# Substitutions in a minibinder against a bacterial ferredoxin-type protein

The target is a bacterial 2Fe-2S ferredoxin-type domain-containing protein.

Target sequence: MPKVRFLQNGQVKEVEAKEGDSILQIALDAGIPMEHACGGNGFCTTCMCHVKEGMENLSPRNDREENMGVMNDPERLSCQAQVQGDVEVEVIEY

Starting binder sequence: SLSEFNLEENKHVIRNVRRIYLYHREKGDEEKIRIGLQMLVEGAGFDRDLVYRVYRAIVEEYQ

Predicted starting complex, target first:
């Protein structure tokens, strides 16, 4: 099972994840707060995170991320990035 | 200009519009700017008047 490490407020939480789940869904299921003003549909950037390790273990960037201008490393929309292997992400707080 | 807005109350609209504008302006893709703003309104439920007022203010900032 993929492991996702969430860096937030100087803390690290590691969560076992189902392959194919979005970073956002994994965080919410684990009680890790992440903003998602559009409901996790890729129509805003409030769920943006920074991928510290394992970018290659996420689904490819998609048209919704392009529409929102989130195409440059290390940025991903956590609602759009599906976990396919181990990854480490930093939670961006606003 | 953005000085007309309460920045804390409008932080999400400002941040999203600025990112859409700057990214697609740099690529010369005005159609993608239009699409991105439309998605904020129709997809994310942001207020249309506010989105476009913020958009104009941001455009003025970068002229």
């Amino acid at each position: 099972m993929p492991k996702v490490r969430f860096l937030q407020n100087g803390q690290v939480k590691e969560v076992e994840a189902k392959e194919g789940d979005s970073i956002l869904q994994i965080a919410l299921d684990a009680g890790i707060p992440m903003e998602h003003a559009c409901g996790g549909n890729g129509f805003c950037t409030t769920c943006m995170c920074h991928v510290k390790e394992g970018m290659e273990n996420l689904s490819p960037r998609n048209d919704r991320e392009e529409n929102m201008g989130v195409m440059n490393d290390p940025e991903r929309l956590s609602c759009q990035a599906q976990v396919q292997g181990d990854v480490e992400v930093e939670v961006i707080e606003y | 200009s953005l000085s007309e807005f309460n920045l804390e109350e409008n932080k999400h609209v400002i941040r999203n519009v600025r990112r859409i504008y700057l990214y697609h302006r740099e690529k010369g893709d005005e159609e993608k700017i239009r699409i991105g703003l439309q998605m904020l309104v129709e997809g994310a439920g942001f207020d249309r008047d506010l989105v476009y007022r913020v958009y104009r203010a941001i455009v003025e900032e970068y002229q």

Every structure and outcome here is a computational prediction, untested by experiment.

## 1. p.Arg19Lys

Binder Arg19, in helix 1, lies against target Met48, Met68 and Gly69, hydrogen bonds to the Gly69 backbone and forms a salt bridge with Glu75. What happens when it becomes lysine?

The modelled interface deteriorates sharply, and the binder cannot be placed reliably. Lysine keeps the positive charge, which suggests that arginine's reach and flat, hydrogen-bonding guanidinium group also matter.

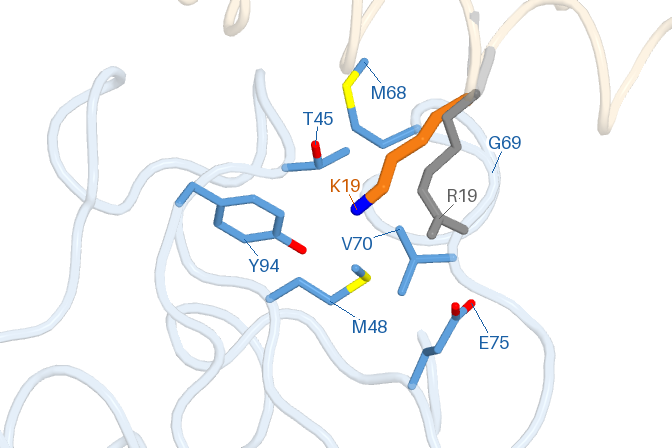
The p.Arg19Lys variant laid onto the earlier pose, with the old side chain gray, the new one orange and target residues, including Met48, Gly69 and Glu75, blue. Each close-up shows one of several predicted models, with close polar atoms joined by dashes; the text goes by what most predictions agree on, which may be fewer bonds.

## 2. p.Gly36Leu + p.Ala44Trp

In binder helix 2, Gly36 grazes target Asn67 and Met68, while Ala44 rests on target Cys38 and Phe43. What comes of enlarging both?

This variant is inferior to the starting design by the score, and its position on the target is uncertain. There may be too little room for the added bulk, though neither substitution can be blamed individually.

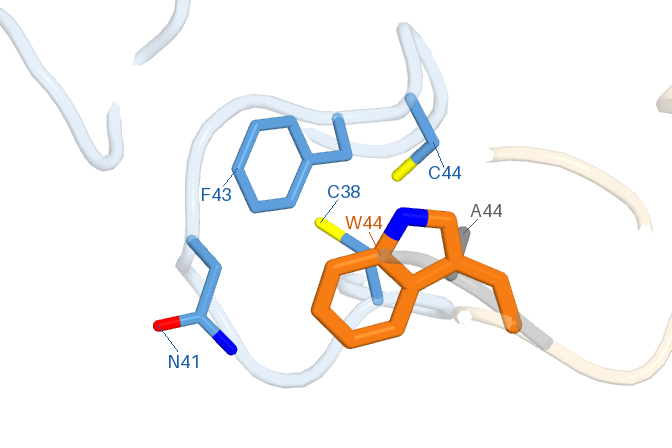
The p.Ala44Trp substitution beside target Cys38, Asn41, Phe43 and Cys44.

## 3. p.Met39Leu

Met39, in binder helix 2, contacts target Phe43. How does leucine compare?

The modelled interface improves, making this the best design so far, and Leu39 is carried forward. It keeps the contact with target Phe43 and adds Asn67 and Met68. Its branched, less flexible side chain probably fits this largely nonpolar patch more snugly. The gain comes even though binder Arg15 loses its hydrogen bonds to target Thr45 and binder Arg19 loses contact with target Met68.

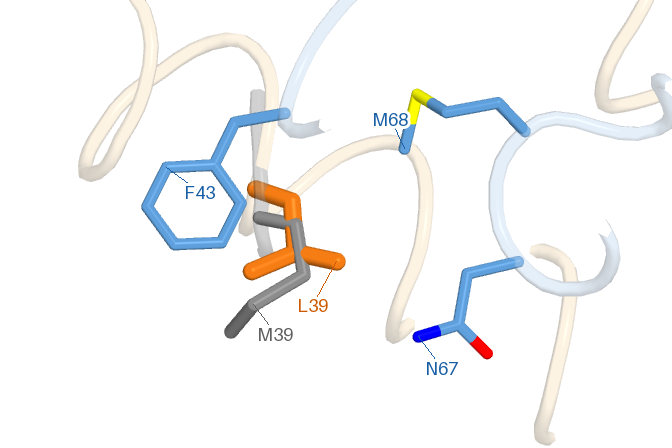
The p.Met39Leu substitution with target Phe43, Asn67 and Met68.

## 4. p.Lys11Tyr + p.His12Met

In binder helix 1, Lys11 touches target Tyr94 and hydrogen bonds to its backbone. Neighbouring His12 hydrogen bonds to target Glu35 and contacts Thr46 and Tyr94. How do tyrosine and methionine fare here?

The pair is predicted to impair binding. Both new residues keep the packing but lose the hydrogen bonds, while binder Arg15 gains bonds to target Tyr94 and the Thr45 backbone. The original polar contacts may be worth more, but the two substitutions are not tested separately.

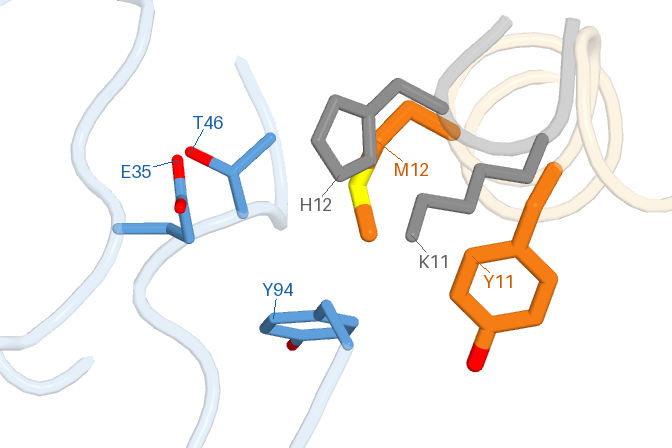
The p.Lys11Tyr + p.His12Met substitutions with target Glu35, Thr46 and Tyr94.

## 5. p.Asn16Ser

Asn16, in binder helix 1, sits against target Thr45 and hydrogen bonds to its side chain and backbone. What does serine do in its place?

The score is essentially unchanged, and the best design so far keeps Asn16. Ser16 makes the same kinds of contact with target Thr45 and adds a bond from its own backbone. Binder His12 gains packing with target Glu35 and binder Arg15 bonds to the target backbone at Thr45 and Thr46, while binder Arg19 leaves target Met48. These shifts may cancel out.

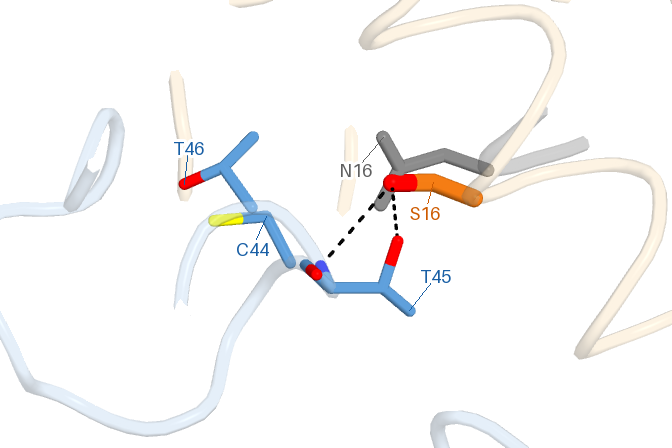
The p.Asn16Ser substitution with target Cys44, Thr45 and Thr46.

## 6. p.Arg19Lys

With Leu39 in the binder, Arg19 contacts target Thr45, Met48 and Gly69 and pairs with Glu75. How does lysine fare in this setting?

It is far inferior by the score. The binder adopts a different pose, in which Lys19 touches target Glu35, Thr46 and Tyr94 and hydrogen bonds to the Ile92 backbone. Arginine's pairing with target Glu75 probably helps hold the original orientation.

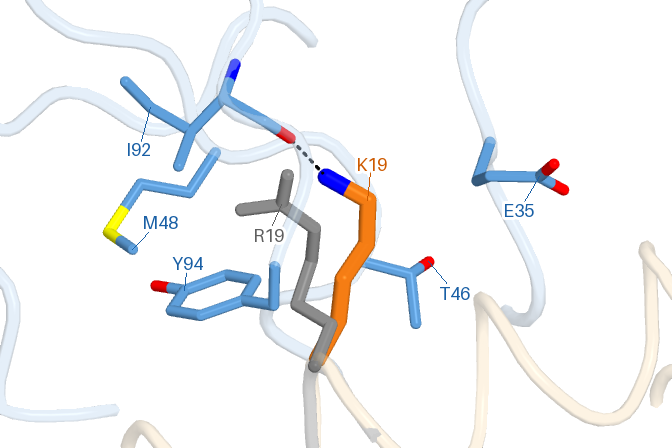
The p.Arg19Lys substitution, with the old binder laid onto the new pose, near target Glu35, Thr46, Ile92 and Tyr94.

## 7. p.Asn16His + p.His24Tyr

Binder Asn16 bonds to target Thr45. Further along helix 1, His24 touches target Glu66 and hydrogen bonds to the backbone of Glu66 and Asn67. What follows when they become histidine and tyrosine?

The modelled interface deteriorates greatly. His16 keeps the bonds to target Thr45 and adds contact with Cys44, while Tyr24 holds target Glu66 but loses the Asn67 bond. Binder Leu40 gains target Met68, but binder Lys11 loses packing with target Tyr94, and binder His12 loses target Glu35 and Thr46. One or both larger side chains may displace helix 1.

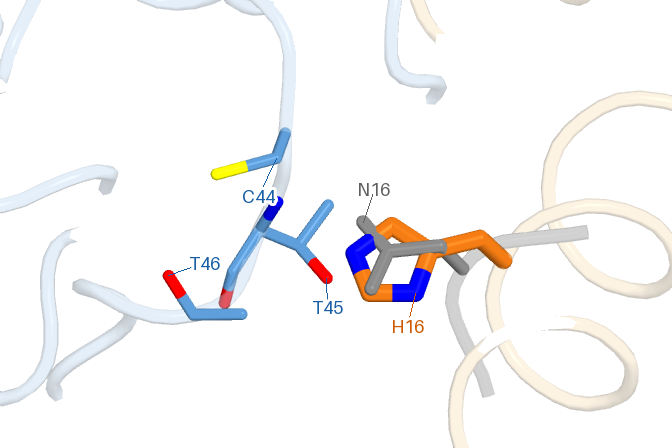
The p.Asn16His substitution with target Cys44, Thr45 and Thr46.

## 8. p.Leu7Arg + p.Phe46Trp

Both positions lie in binder loops. Leu7 has no persistent contact with the target, and Phe46 only brushes target Ala37 and Cys44. What do arginine and tryptophan bring?

The variant is predicted to improve binding and becomes the best design so far, so Arg7 and Trp46 join Leu39. Trp46 settles against target Ala37 and Thr46, and binder Arg19 regains target Met68. Arg7 makes no lasting contact. The larger indole ring is therefore the likelier cause, perhaps spanning a gap that phenylalanine leaves, although no variant isolates it.

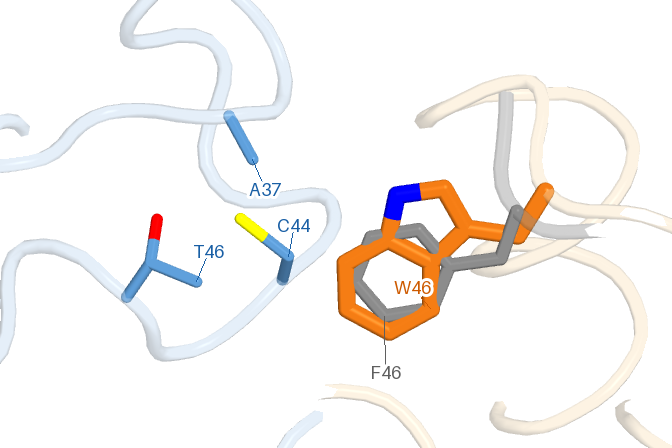
The p.Phe46Trp substitution with target Ala37, Cys44 and Thr46.

## 9. p.Arg19Lys

Binder Arg19 now touches target Met48, Met68 and Gly69, bonds to the Gly69 backbone and pairs with Glu75. What is the effect of lysine alongside the new loop residues?

Predicted binding is severely impaired. The binder again takes another pose, with Lys19 against target Glu35, Thr46 and Tyr94 and bonded to the backbone of Thr46 and Ile92. The loop changes apparently cannot replace the anchoring that arginine supplies.

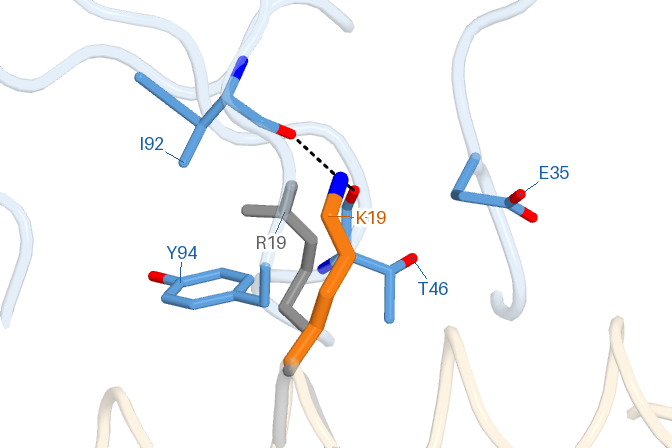
The p.Arg19Lys substitution near target Glu35, Thr46, Ile92 and Tyr94, with the old binder laid onto the new pose.

## 10. p.Arg19Leu

Binder Arg19 combines polar bonds to target Gly69 and Glu75 with packing against Met48 and Met68. How does a purely nonpolar side chain compare?

By the score, it is far inferior. Leu19 contacts target Thr45 and Met48, and binder Arg15 gains a hydrogen bond to target Tyr94. Leucine's side chain can form neither the salt bridge nor the backbone bond, so packing alone seems insufficient here.

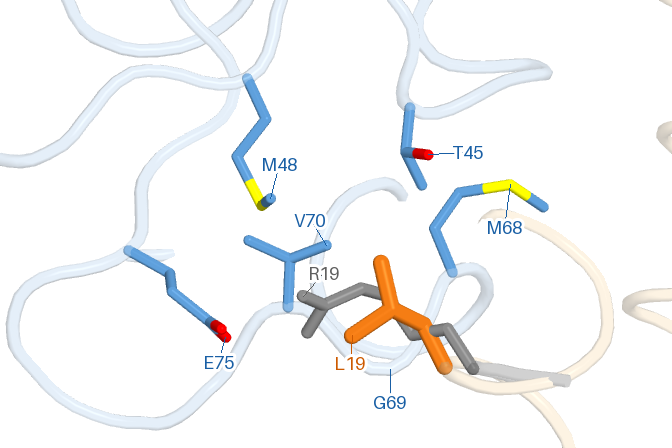
The p.Arg19Leu substitution among target residues including Thr45, Met48, Gly69 and Glu75.

## 11. p.Asn16Ser + p.Ile58Val

Binder Asn16 bonds to target Thr45, whereas Ile58, in binder helix 3, has no consistent target contact. What results from shortening both?

The modelled interface deteriorates. Ser16 keeps the bonds to target Thr45, and Val58 stays off the interface. Binder Leu40, Ala44 and Trp46 gain contact with target Met68, Phe43 and Cys44, respectively, but binder Arg19 loses target Met68 and the Gly69 backbone bond. That loss may outweigh the extra packing, and either substitution could be responsible.

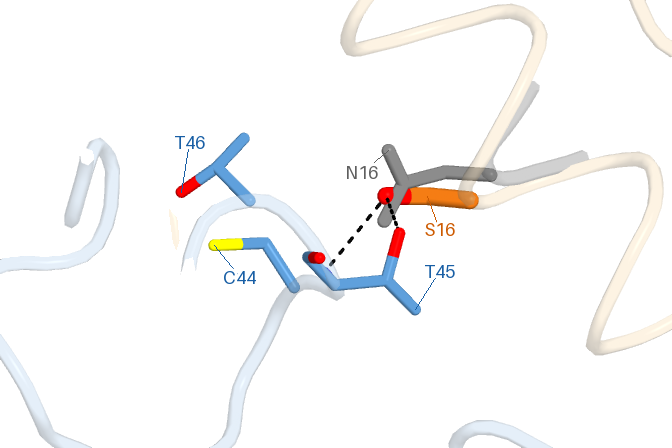
The p.Asn16Ser substitution beside target Cys44, Thr45 and Thr46.

## 12. p.Asn16Lys

Binder Asn16 is neutral and hydrogen bonds to both the hydroxyl and the backbone of target Thr45. What happens with lysine there?

The substitution is predicted to impair binding greatly, and no dependable pose emerges. A long, charged side chain probably fits poorly where the helix runs so close to the target backbone.

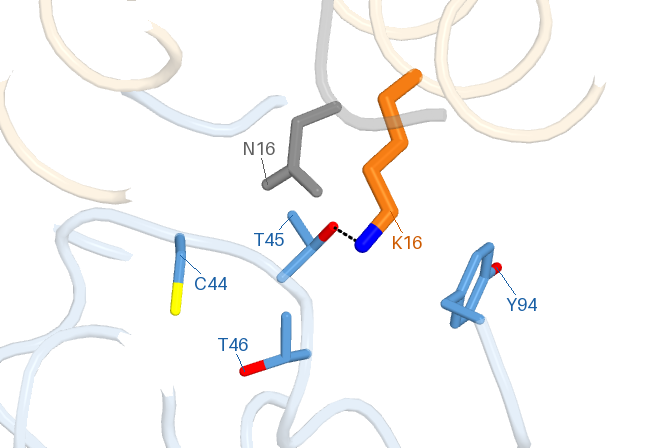
The p.Asn16Lys substitution with target Cys44, Thr45, Thr46 and Tyr94.

## 13. p.Asn16Ser + p.Arg19Lys

Binder Asn16 engages target Thr45, and one helical turn away Arg19 engages target Met48, Met68, Gly69 and Glu75. How do serine and lysine behave together?

The variant is far inferior by the score, and its placement is unresolved. Lys19 alone causes a large decline in the same design, so it is probably enough to explain this one. Ser16 does not rescue it.

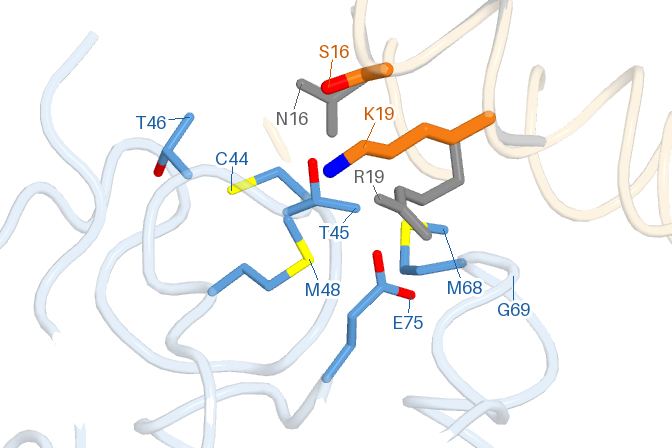
The p.Asn16Ser + p.Arg19Lys variant laid onto the earlier pose, near target Thr45, Met48, Gly69 and Glu75.

## 14. p.Asn16Ser + p.Glu30Ala

Binder Asn16 bonds to target Thr45, while Glu30, in binder helix 2, makes no sustained target contact. What do serine and alanine do here?

The modelled interface deteriorates markedly. Ser16 preserves the contacts with target Thr45, and Ala30 finds no regular partner. Binder Arg15 gains a salt bridge to target Glu35, binder His12 loses target Glu35 and Tyr94, and binder Arg19 loses target Met68. These changes suggest a shift of helix 1 but do not readily explain so large a decline.

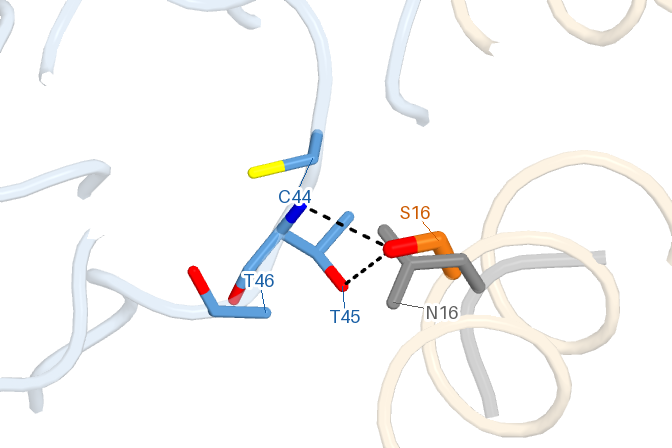
The p.Asn16Ser substitution next to target Cys44, Thr45 and Thr46.

## 15. p.His24Asn

Binder His24 rests on target Glu66 and bonds to the backbone of Glu66 and Asn67. How does asparagine, another hydrogen-bonding residue, compare?

It is predicted to impair binding severely, leaving the binder without a trustworthy placement. Asparagine may lack the reach and shape that let the imidazole ring meet this stretch of backbone.

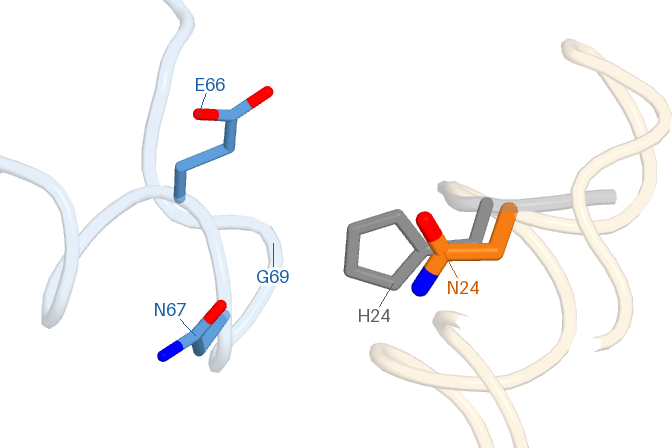
The p.His24Asn substitution with target Glu66, Asn67 and Gly69.

## 16. p.Glu30Ala

Binder Glu30 has no stable partner on the target. What does alanine do on its own?

The score is about level, and the best design so far keeps Glu30. Ala30 also stays clear of the target, although binder His24 loses its packing against target Glu66. The decline in variant 14 thus seems to come from Ser16 or from the combination, even though serine is tolerated in the earlier setting of variant 5.

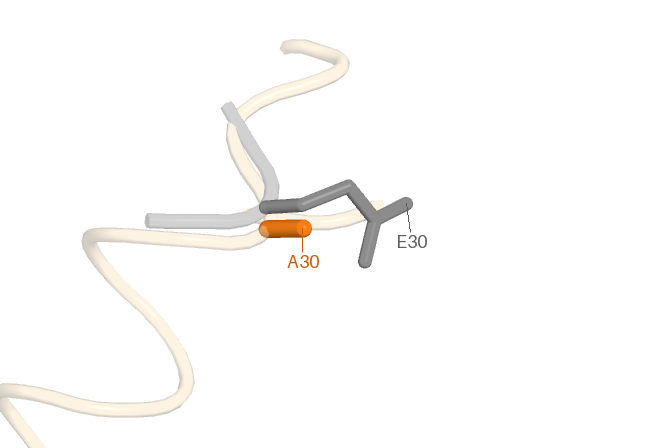
The p.Glu30Ala substitution, with no target residue close enough to be drawn.

## 17. p.Arg19Lys + p.Glu30Ala

Binder Arg19 contacts target Met48, Met68, Gly69 and Glu75, while binder Glu30 lies outside the interface. What is the result of changing them together?

The modelled interface deteriorates steeply. In an altered pose, Lys19 touches target Thr46 and Tyr94 and bonds to the backbone of Thr46 and Ile92, while Ala30 remains unengaged. This resembles variant 9, pointing to the loss of arginine as the cause.

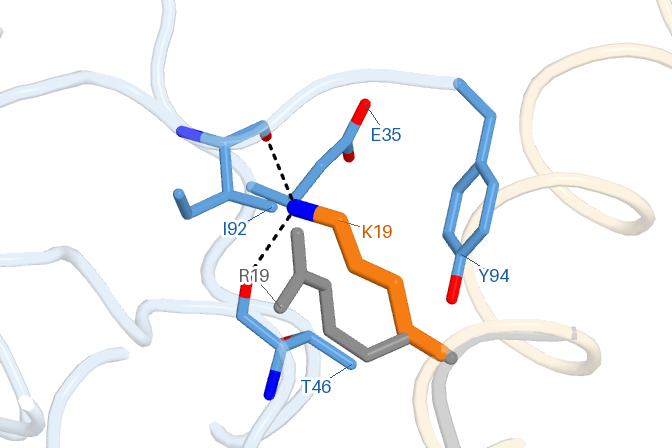
The p.Arg19Lys substitution beside target Glu35, Thr46, Ile92 and Tyr94, with the old binder laid onto the new pose.

## The best design and what the predictions favor

The best design overall is variant 8, which carries p.Leu7Arg + p.Met39Leu + p.Phe46Trp. It is far superior to the starting design by the score, and its interface is predicted with confidence.

Final binder sequence: SLSEFNREENKHVIRNVRRIYLYHREKGDEEKIRIGLQLLVEGAGWDRDLVYRVYRAIVEEYQ

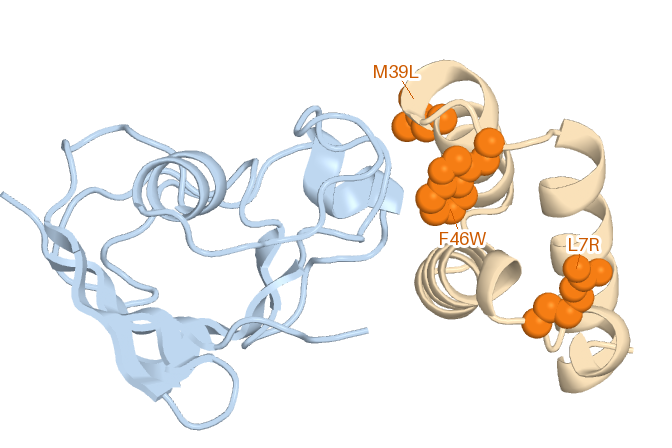
The whole final complex, with the target pale blue, the binder pale orange and the side chains that differ from the start as orange spheres.

Along binder helix 1, the predictions favor polar side chains of particular lengths and shapes. The clearest case is Arg19, which pairs with target Glu75 and bonds to the Gly69 backbone. Histidine suits position 24, facing the target backbone at Glu66 and Asn67. Position 16 favors a compact, neutral hydrogen-bonding partner for target Thr45, with asparagine more dependable than serine. Binder Lys11 and His12, tested only together, add bonds to target Tyr94 and Glu35.

On helix 2 and the following loop, the predictions favor fitted nonpolar packing: Leu39 against target Phe43, Asn67 and Met68, and probably Trp46 against target Ala37 and Thr46. Binder Arg15, Ile20, Tyr23 and Leu40 add packing, and Lys32 forms a salt bridge with target Glu66, but none of these is varied. The predictions argue against lysine or leucine at binder position 19, lysine at 16 and asparagine at 24, and against the bulky pairs His16 with Tyr24 and Leu36 with Trp44.